The starting design is a nanobody that sits against strands and loops of a Tat pathway signal sequence domain protein from Roseibium, using its three CDRs and the adjoining framework. All structures and binding outcomes described here are computed, not measured.

Target: MFLLLMSCLTAEAQDGRPADRFDLQLNRLSPSGQGCLMTFVVRNGLPARLEKSAFEMVIFNGEGLVERMTVFDFGALPAGKTVVRQFEMQNMACEGIGRILVNGAKACTGEGIAPDTCIDALTAESRAEVPFGS

Starting nanobody: QVQLQESGGGLVQPGGSLRLSCAASGTLSKSGVLGWYRQAPGKERELVASILGETLPLYAESVEGRFTISRDNVKNTLYLQMNSLKPEDTAMYYCRDNATNSWGQGTQVTVSS

A model of the two together, with the target as the first chain:
Amino acid sequence: MFLLLMSCLTAEAQDGRPADRFDLQLNRLSPSGQGCLMTFVVRNGLPARLEKSAFEMVIFNGEGLVERMTVFDFGALPAGKTVVRQFEMQNMACEGIGRILVNGAKACTGEGIAPDTCIDALTAESRAEVPFGS
Amino acid sequence: QVQLQESGGGLVQPGGSLRLSCAASGTLSKSGVLGWYRQAPGKERELVASILGETLPLYAESVEGRFTISRDNVKNTLYLQMNSLKPEDTAMYYCRDNATNSWGQGTQVTVSS
Repeated sequence: MFLLLMSCLTAEAQDGRPADRFDLQLNRLSPSGQGCLMTFVVRNGLPARLEKSAFEMVIFNGEGLVERMTVFDFGALPAGKTVVRQFEMQNMACEGIGRILVNGAKACTGEGIAPDTCIDALTAESRAEVPFGS
Repeated sequence: QVQLQESGGGLVQPGGSLRLSCAASGTLSKSGVLGWYRQAPGKERELVASILGETLPLYAESVEGRFTISRDNVKNTLYLQMNSLKPEDTAMYYCRDNATNSWGQGTQVTVSS
């Protein structure tokens, strides 16, 4: 029966994300001393390996003021790979963070990758209580 | 201390619409982040939409294009317009004023059938 085809089956919940995306998820904020450890889940859904990937992030406090601007370097990312990256913000309590903005890419390189590809393909989401996006 | 009260939840069929309201006992922050969060049974609370100041919205990808956050400073109220509702939107919805770390009690949205 044609069904086998499918097989289909495989399509159910597994990969709900479109091809050719660069996925950033703010997964968790964890207190770390007097700072905040930020955990990101990153998927390179682009069809090519990224040799460099880094974004400038703007961290706003709860009152909407810019508290810090810094570069998060996600490094080299094999095509199709999901990795976890962590960044510690020194002297910034997690509770004081109101929103994180992806301000732009600082590095986006790979074979066949244009400089604006990472930002153009970016999907940002938050599973923490802090909004995250572009 | 600002107290927040959500309303506008209810039972709705897939494809339907609801508008949630979040009324504040004091002035909602004008320069800070206001947000809507949701929590389905057995799941962690997640961001749905936020607005920075009065005009800069941010949406979870799962609701972008379907939900609209807005505020009315005269009524001192934050809104969430929810269109094209899906069963996976079923959750308790909370509003938050990040500047005061204030949360509402929640309003239930159920999308079924």

Residues are numbered sequentially along each chain, not by an antibody scheme. The nanobody's CDR1 and CDR3 meet the target's Gly62–Gly64 loop, while CDR2 lies across target Phe60, Arg99 and Pro131. Framework residues Tyr37 and Arg45 hold target Glu129. Each variant carries mutations in the nanobody and is compared with its parent, the best design so far.

S50R with L52Y registers a fall in predicted affinity. In the parent, Ser50 rests on target Pro131 and Leu52 on target Phe60, Gly64 and Arg99. The larger replacements may crowd these surfaces, but the variant has no reliable pose to confirm this.

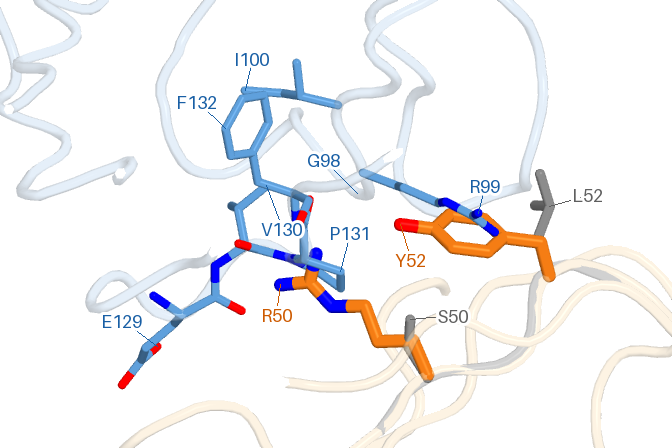
S50R and L52Y are overlaid on the parent's pose near target Arg99 and Pro131, with old side chains gray, new ones orange and target residues blue. Each close-up shows one of several predicted models, with close polar atoms joined by dashes; some don't hold up in repeat predictions, and the text doesn't count them.

The G32K, S50L variant is modelled as a compromised binder. The parent's Gly32 only grazes target Gly62, Glu63 and Gly64. Lysine might seem suited to that glutamate, and leucine to target Pro131, yet no dependable pose emerges. Either site may lack room.

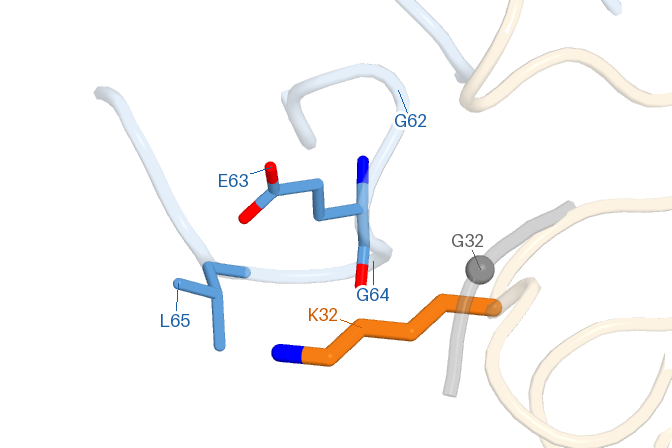
G32K is superimposed on the parent's pose beside target Gly62, Glu63 and Gly64.

Relative to the parent, S31A with N98M raises predicted affinity greatly. Ser31 donated a hydrogen bond to the backbone of target Glu63, whereas Ala31 merely brushes the loop. Met98 replaces a hydrogen bond to the backbone of target Gly98 with packing against that residue. Glycine leaves its backbone open to a flexible nonpolar side chain, so covering it may be worth more than polar bonds that compete with water. Neither mutation is tested alone, and both pass into the new parent.

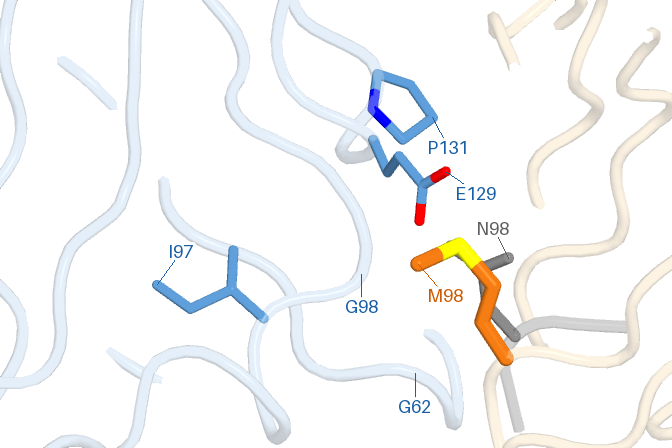
N98M is shown with target Gly98, Glu129 and Pro131.

Combining G32R and S50Y gives a design predicted to underperform the parent by a wide margin. Bulky residues replace small ones facing the target's Gly62–Gly64 loop and Pro131. Crowding is plausible, though the nanobody cannot be placed with confidence.

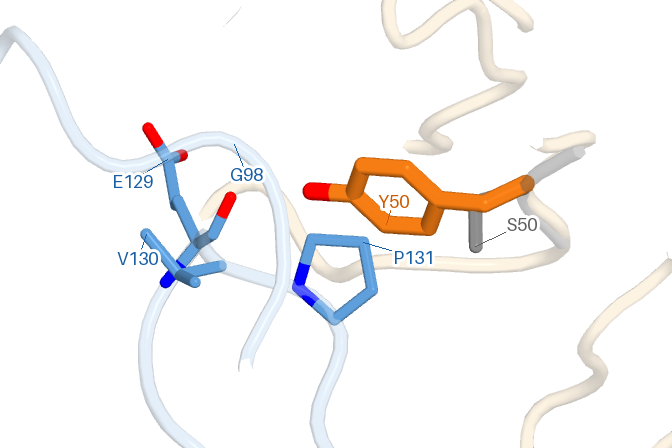
S50Y is laid onto the parent's pose near target Val130 and Pro131.

For G32I with A99L, computed affinity is sharply down. The parent's Ala99 lies against target Glu63, and Gly32 skirts the same loop. Branched hydrophobic side chains may obstruct this approach, but their contacts are unresolved.

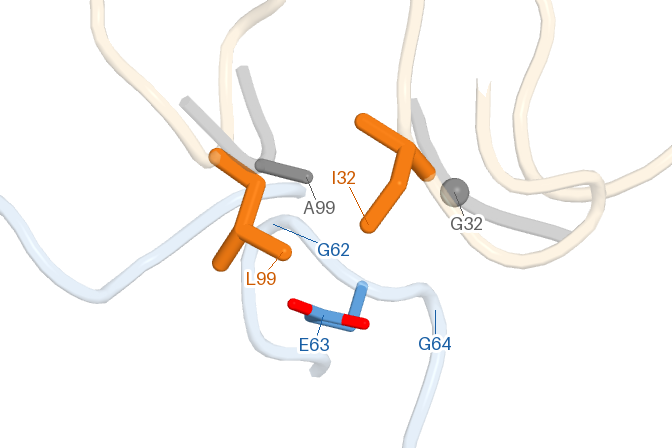
G32I and A99L are overlaid on the parent's pose at target Gly62, Glu63 and Gly64.

The L56I, P57V variant behaves in prediction as a much poorer binder. In the parent, the backbone of Leu56 hydrogen-bonds to target Arg99, which Pro57 touches lightly. Introducing β-branched residues and removing proline's constraint could reshape this segment, although no trustworthy pose shows how.

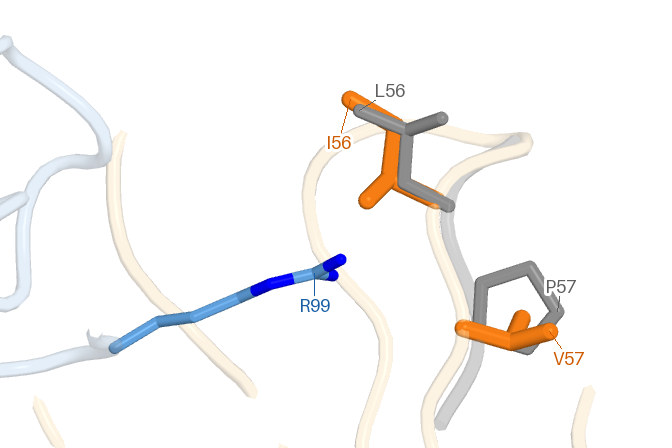
L56I and P57V are superimposed on the parent's pose beside target Arg99.

Against the same parent, P57E with L58N lowers expected affinity steeply. Leu58 spans target Arg99, Pro131, Phe132 and Gly133, a patch that polar asparagine probably covers less well. Glu57 could in principle pair with the arginine, but no settled binding mode supports this.

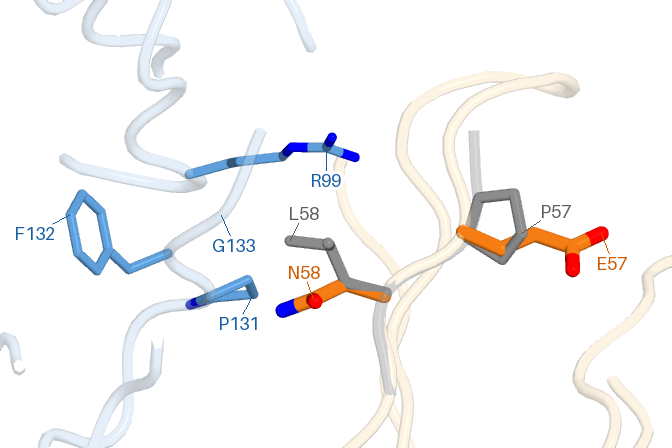
P57E and L58N are laid onto the parent's pose near target Arg99, Pro131 and Phe132.

With A31N and L52V, the nanobody is predicted to fall far short of its parent. Ala31 makes only glancing contact with target Glu63 and Gly64, while Leu52 reaches target Phe60, Gly64 and Arg99. Valine may be too short to do likewise, though the pose is uncertain and Asn31 may share responsibility.

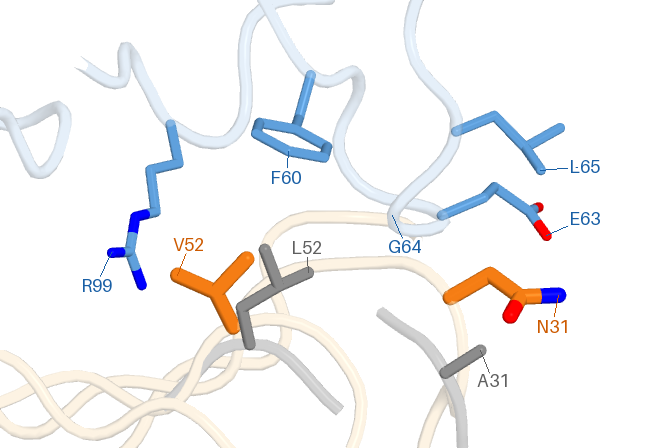
A31N and L52V are overlaid on the parent's pose with target Phe60, Glu63 and Arg99.

L56I with M98L shows a large drop in modelled affinity. These conservative exchanges affect the residue whose backbone bonds to target Arg99 and the one covering target Gly98. Both alter branching, suggesting that shape matters as well as hydrophobicity, but there is no credible pose to explain the loss.

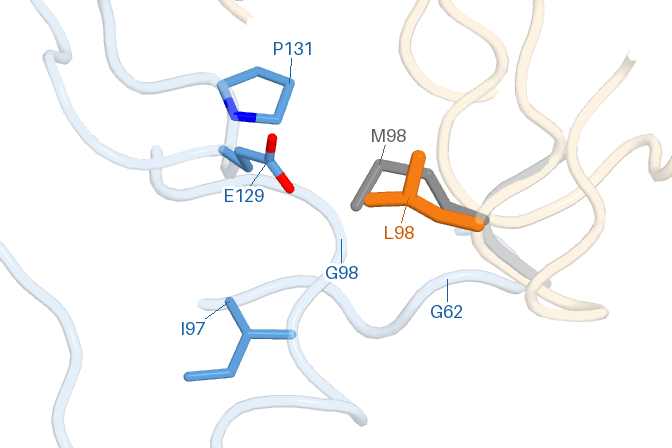
M98L is superimposed on the parent's pose near target Gly98 and Pro131.

The L58W, N101K variant emerges as an improved binder in prediction. Leu58 lay across target Arg99 and Pro131–Gly133; Trp58 rests on target Ser126 and Pro131 and hydrogen-bonds to the backbone of Phe132. An indole offers both a broad face and a hydrogen-bond donor, which plausibly suits this patch. Asn101 had no steady partner, whereas Lys101 lies against the oppositely charged target Glu95. Elsewhere, nanobody Val33, Leu47 and Leu56 gain packing with target Gly62, Val130 and Arg99, respectively. The mutations are carried forward together.

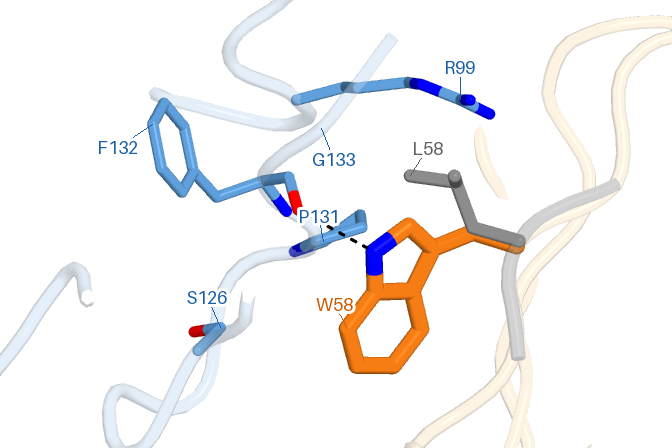
L58W is shown among target Ser126, Pro131 and Phe132.

With this new parent as the baseline, G32N and W58L lower predicted affinity. Asn32, like glycine, only skims the target loop. Leu58 recovers its earlier contacts but gives up target Ser126 and the hydrogen bond to Phe132. Nanobody Leu47, Leu52 and Leu56 also lose packing, which new salt bridges to target Arg127 and Glu129 apparently cannot offset. This fits a preference for Trp58, although the change at position 32 prevents a clean test.

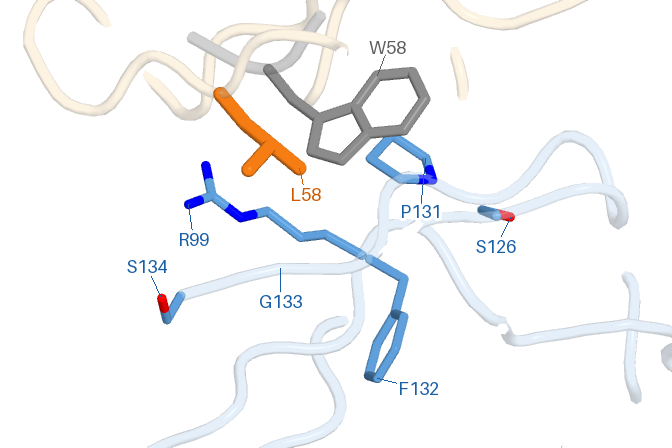
W58L is shown with target Arg99, Ser126, Pro131 and Phe132.

A design carrying L52T and W58A is computed to underperform the parent. Thr52 trades packing against target Phe60, Gly64 and Arg99 for a hydrogen bond to the arginine. Ala58 abandons the tryptophan's contacts and scarcely reaches target Arg99, and the backbone bond from nanobody Leu56 disappears. New polar contacts with target Glu63 and Arg127 seem insufficient to replace the lost coverage.

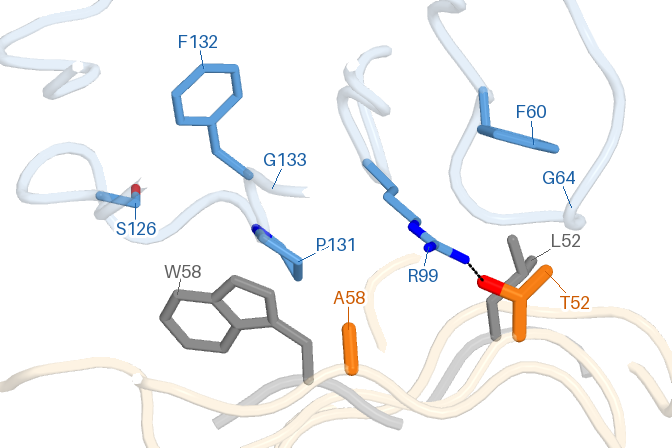
L52T and W58A are shown with target Phe60, Arg99 and Pro131.

For V33Y with L52F, predicted affinity is far lower. Tyr33 keeps valine's backbone bond to target Gly62 and extends its packing to target Gly64 and Arg99. Phe52, however, retains only target Gly64, losing Phe60 and Arg99. Nanobody Ser50 also lets go of target Pro131, and Leu56 of target Arg99. The two rings may be competing for the same space and displacing CDR2.

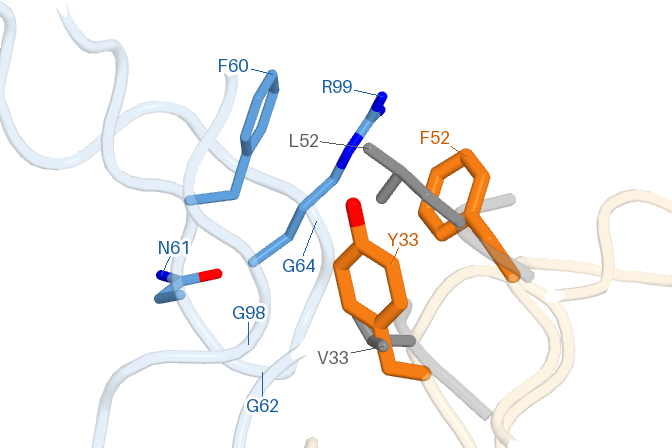
V33Y and L52F are shown beside target Phe60, Gly62, Gly64 and Arg99.

The G32Q, L52A variant is modelled as a severely weakened binder. Alanine probably cannot reproduce leucine's reach to target Phe60 and Arg99, while glutamine adds bulk where glycine grazed the target loop. Without a reliable pose, both explanations remain tentative.

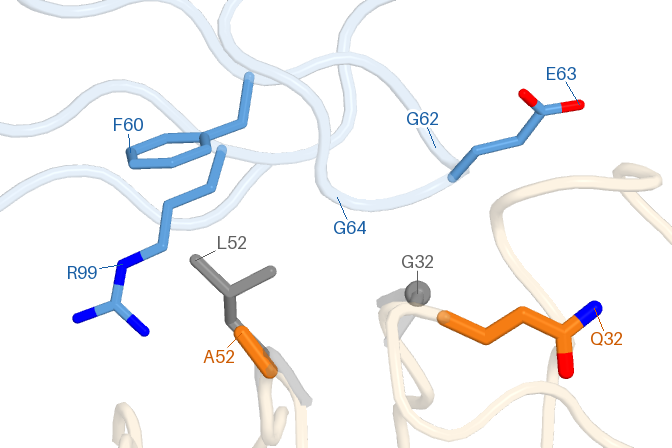
G32Q and L52A are laid onto the parent's pose near target Phe60, Glu63 and Arg99.

Compared with the parent, L52M with L56F raises expected affinity. Met52 preserves leucine's contacts with target Phe60, Gly64 and Arg99. Phe56 keeps the backbone bond to that arginine but no longer packs against it. These local contacts do not explain the gain, which may come from a small resettling of the interface. Nanobody Ser29 now hydrogen-bonds to target Glu63, Trp58 adds packing with target Phe132, and Met98 reaches target Pro131, although a backbone bond between Ala99 and target Gly62 is lost. Both mutations are kept.

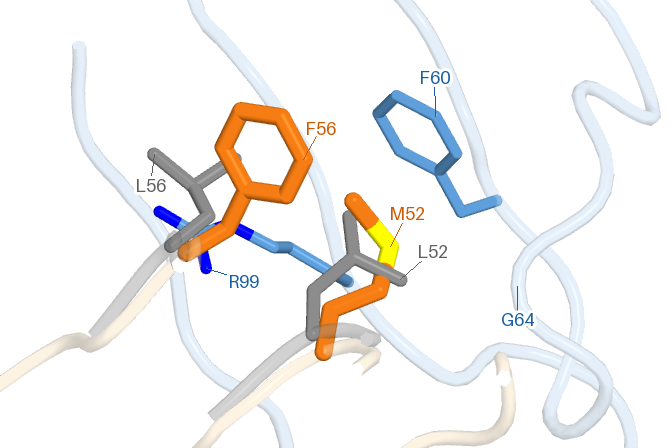
L52M and L56F are shown with target Phe60, Gly64 and Arg99.

This last variant is the best overall, combining S31A, L52M, L56F, L58W, N98M and N101K. It is predicted to bind far better than the starting design, and its interface is modelled with confidence, despite nanobody Glu61 lying near the like-charged target Glu125.

Final nanobody: QVQLQESGGGLVQPGGSLRLSCAASGTLSKAGVLGWYRQAPGKERELVASIMGETFPWYAESVEGRFTISRDNVKNTLYLQMNSLKPEDTAMYYCRDMATKSWGQGTQVTVSS

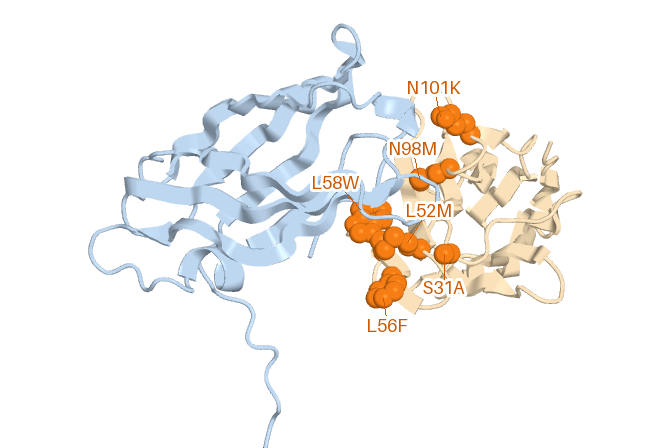
The final complex is shown with the target pale blue, the nanobody pale orange and side chains that differ from the start as orange spheres.

For this target, the predictions favor a binder that covers glycine and proline surfaces with well-fitted, largely nonpolar side chains. These are methionine or leucine at position 52 against target Phe60, Gly64 and Arg99, methionine at 98 over target Gly98, and tryptophan at 58 against target Pro131 and Phe132. Around them, the favored design keeps backbone bonds from Val33 to target Gly62 and from positions 56 and 57 to target Arg99, holds target Glu129 with Tyr37 and Arg45, and places Lys101 by target Glu95.

Because the mutations come in pairs, preferences at single positions remain inferences. Within that limit, the predictions favor keeping the nanobody's Gly32, Ser50 and Ala99 small and retaining Pro57. They disfavor short or aromatic residues at 52, isoleucine at 56, and small residues such as alanine or asparagine at 58.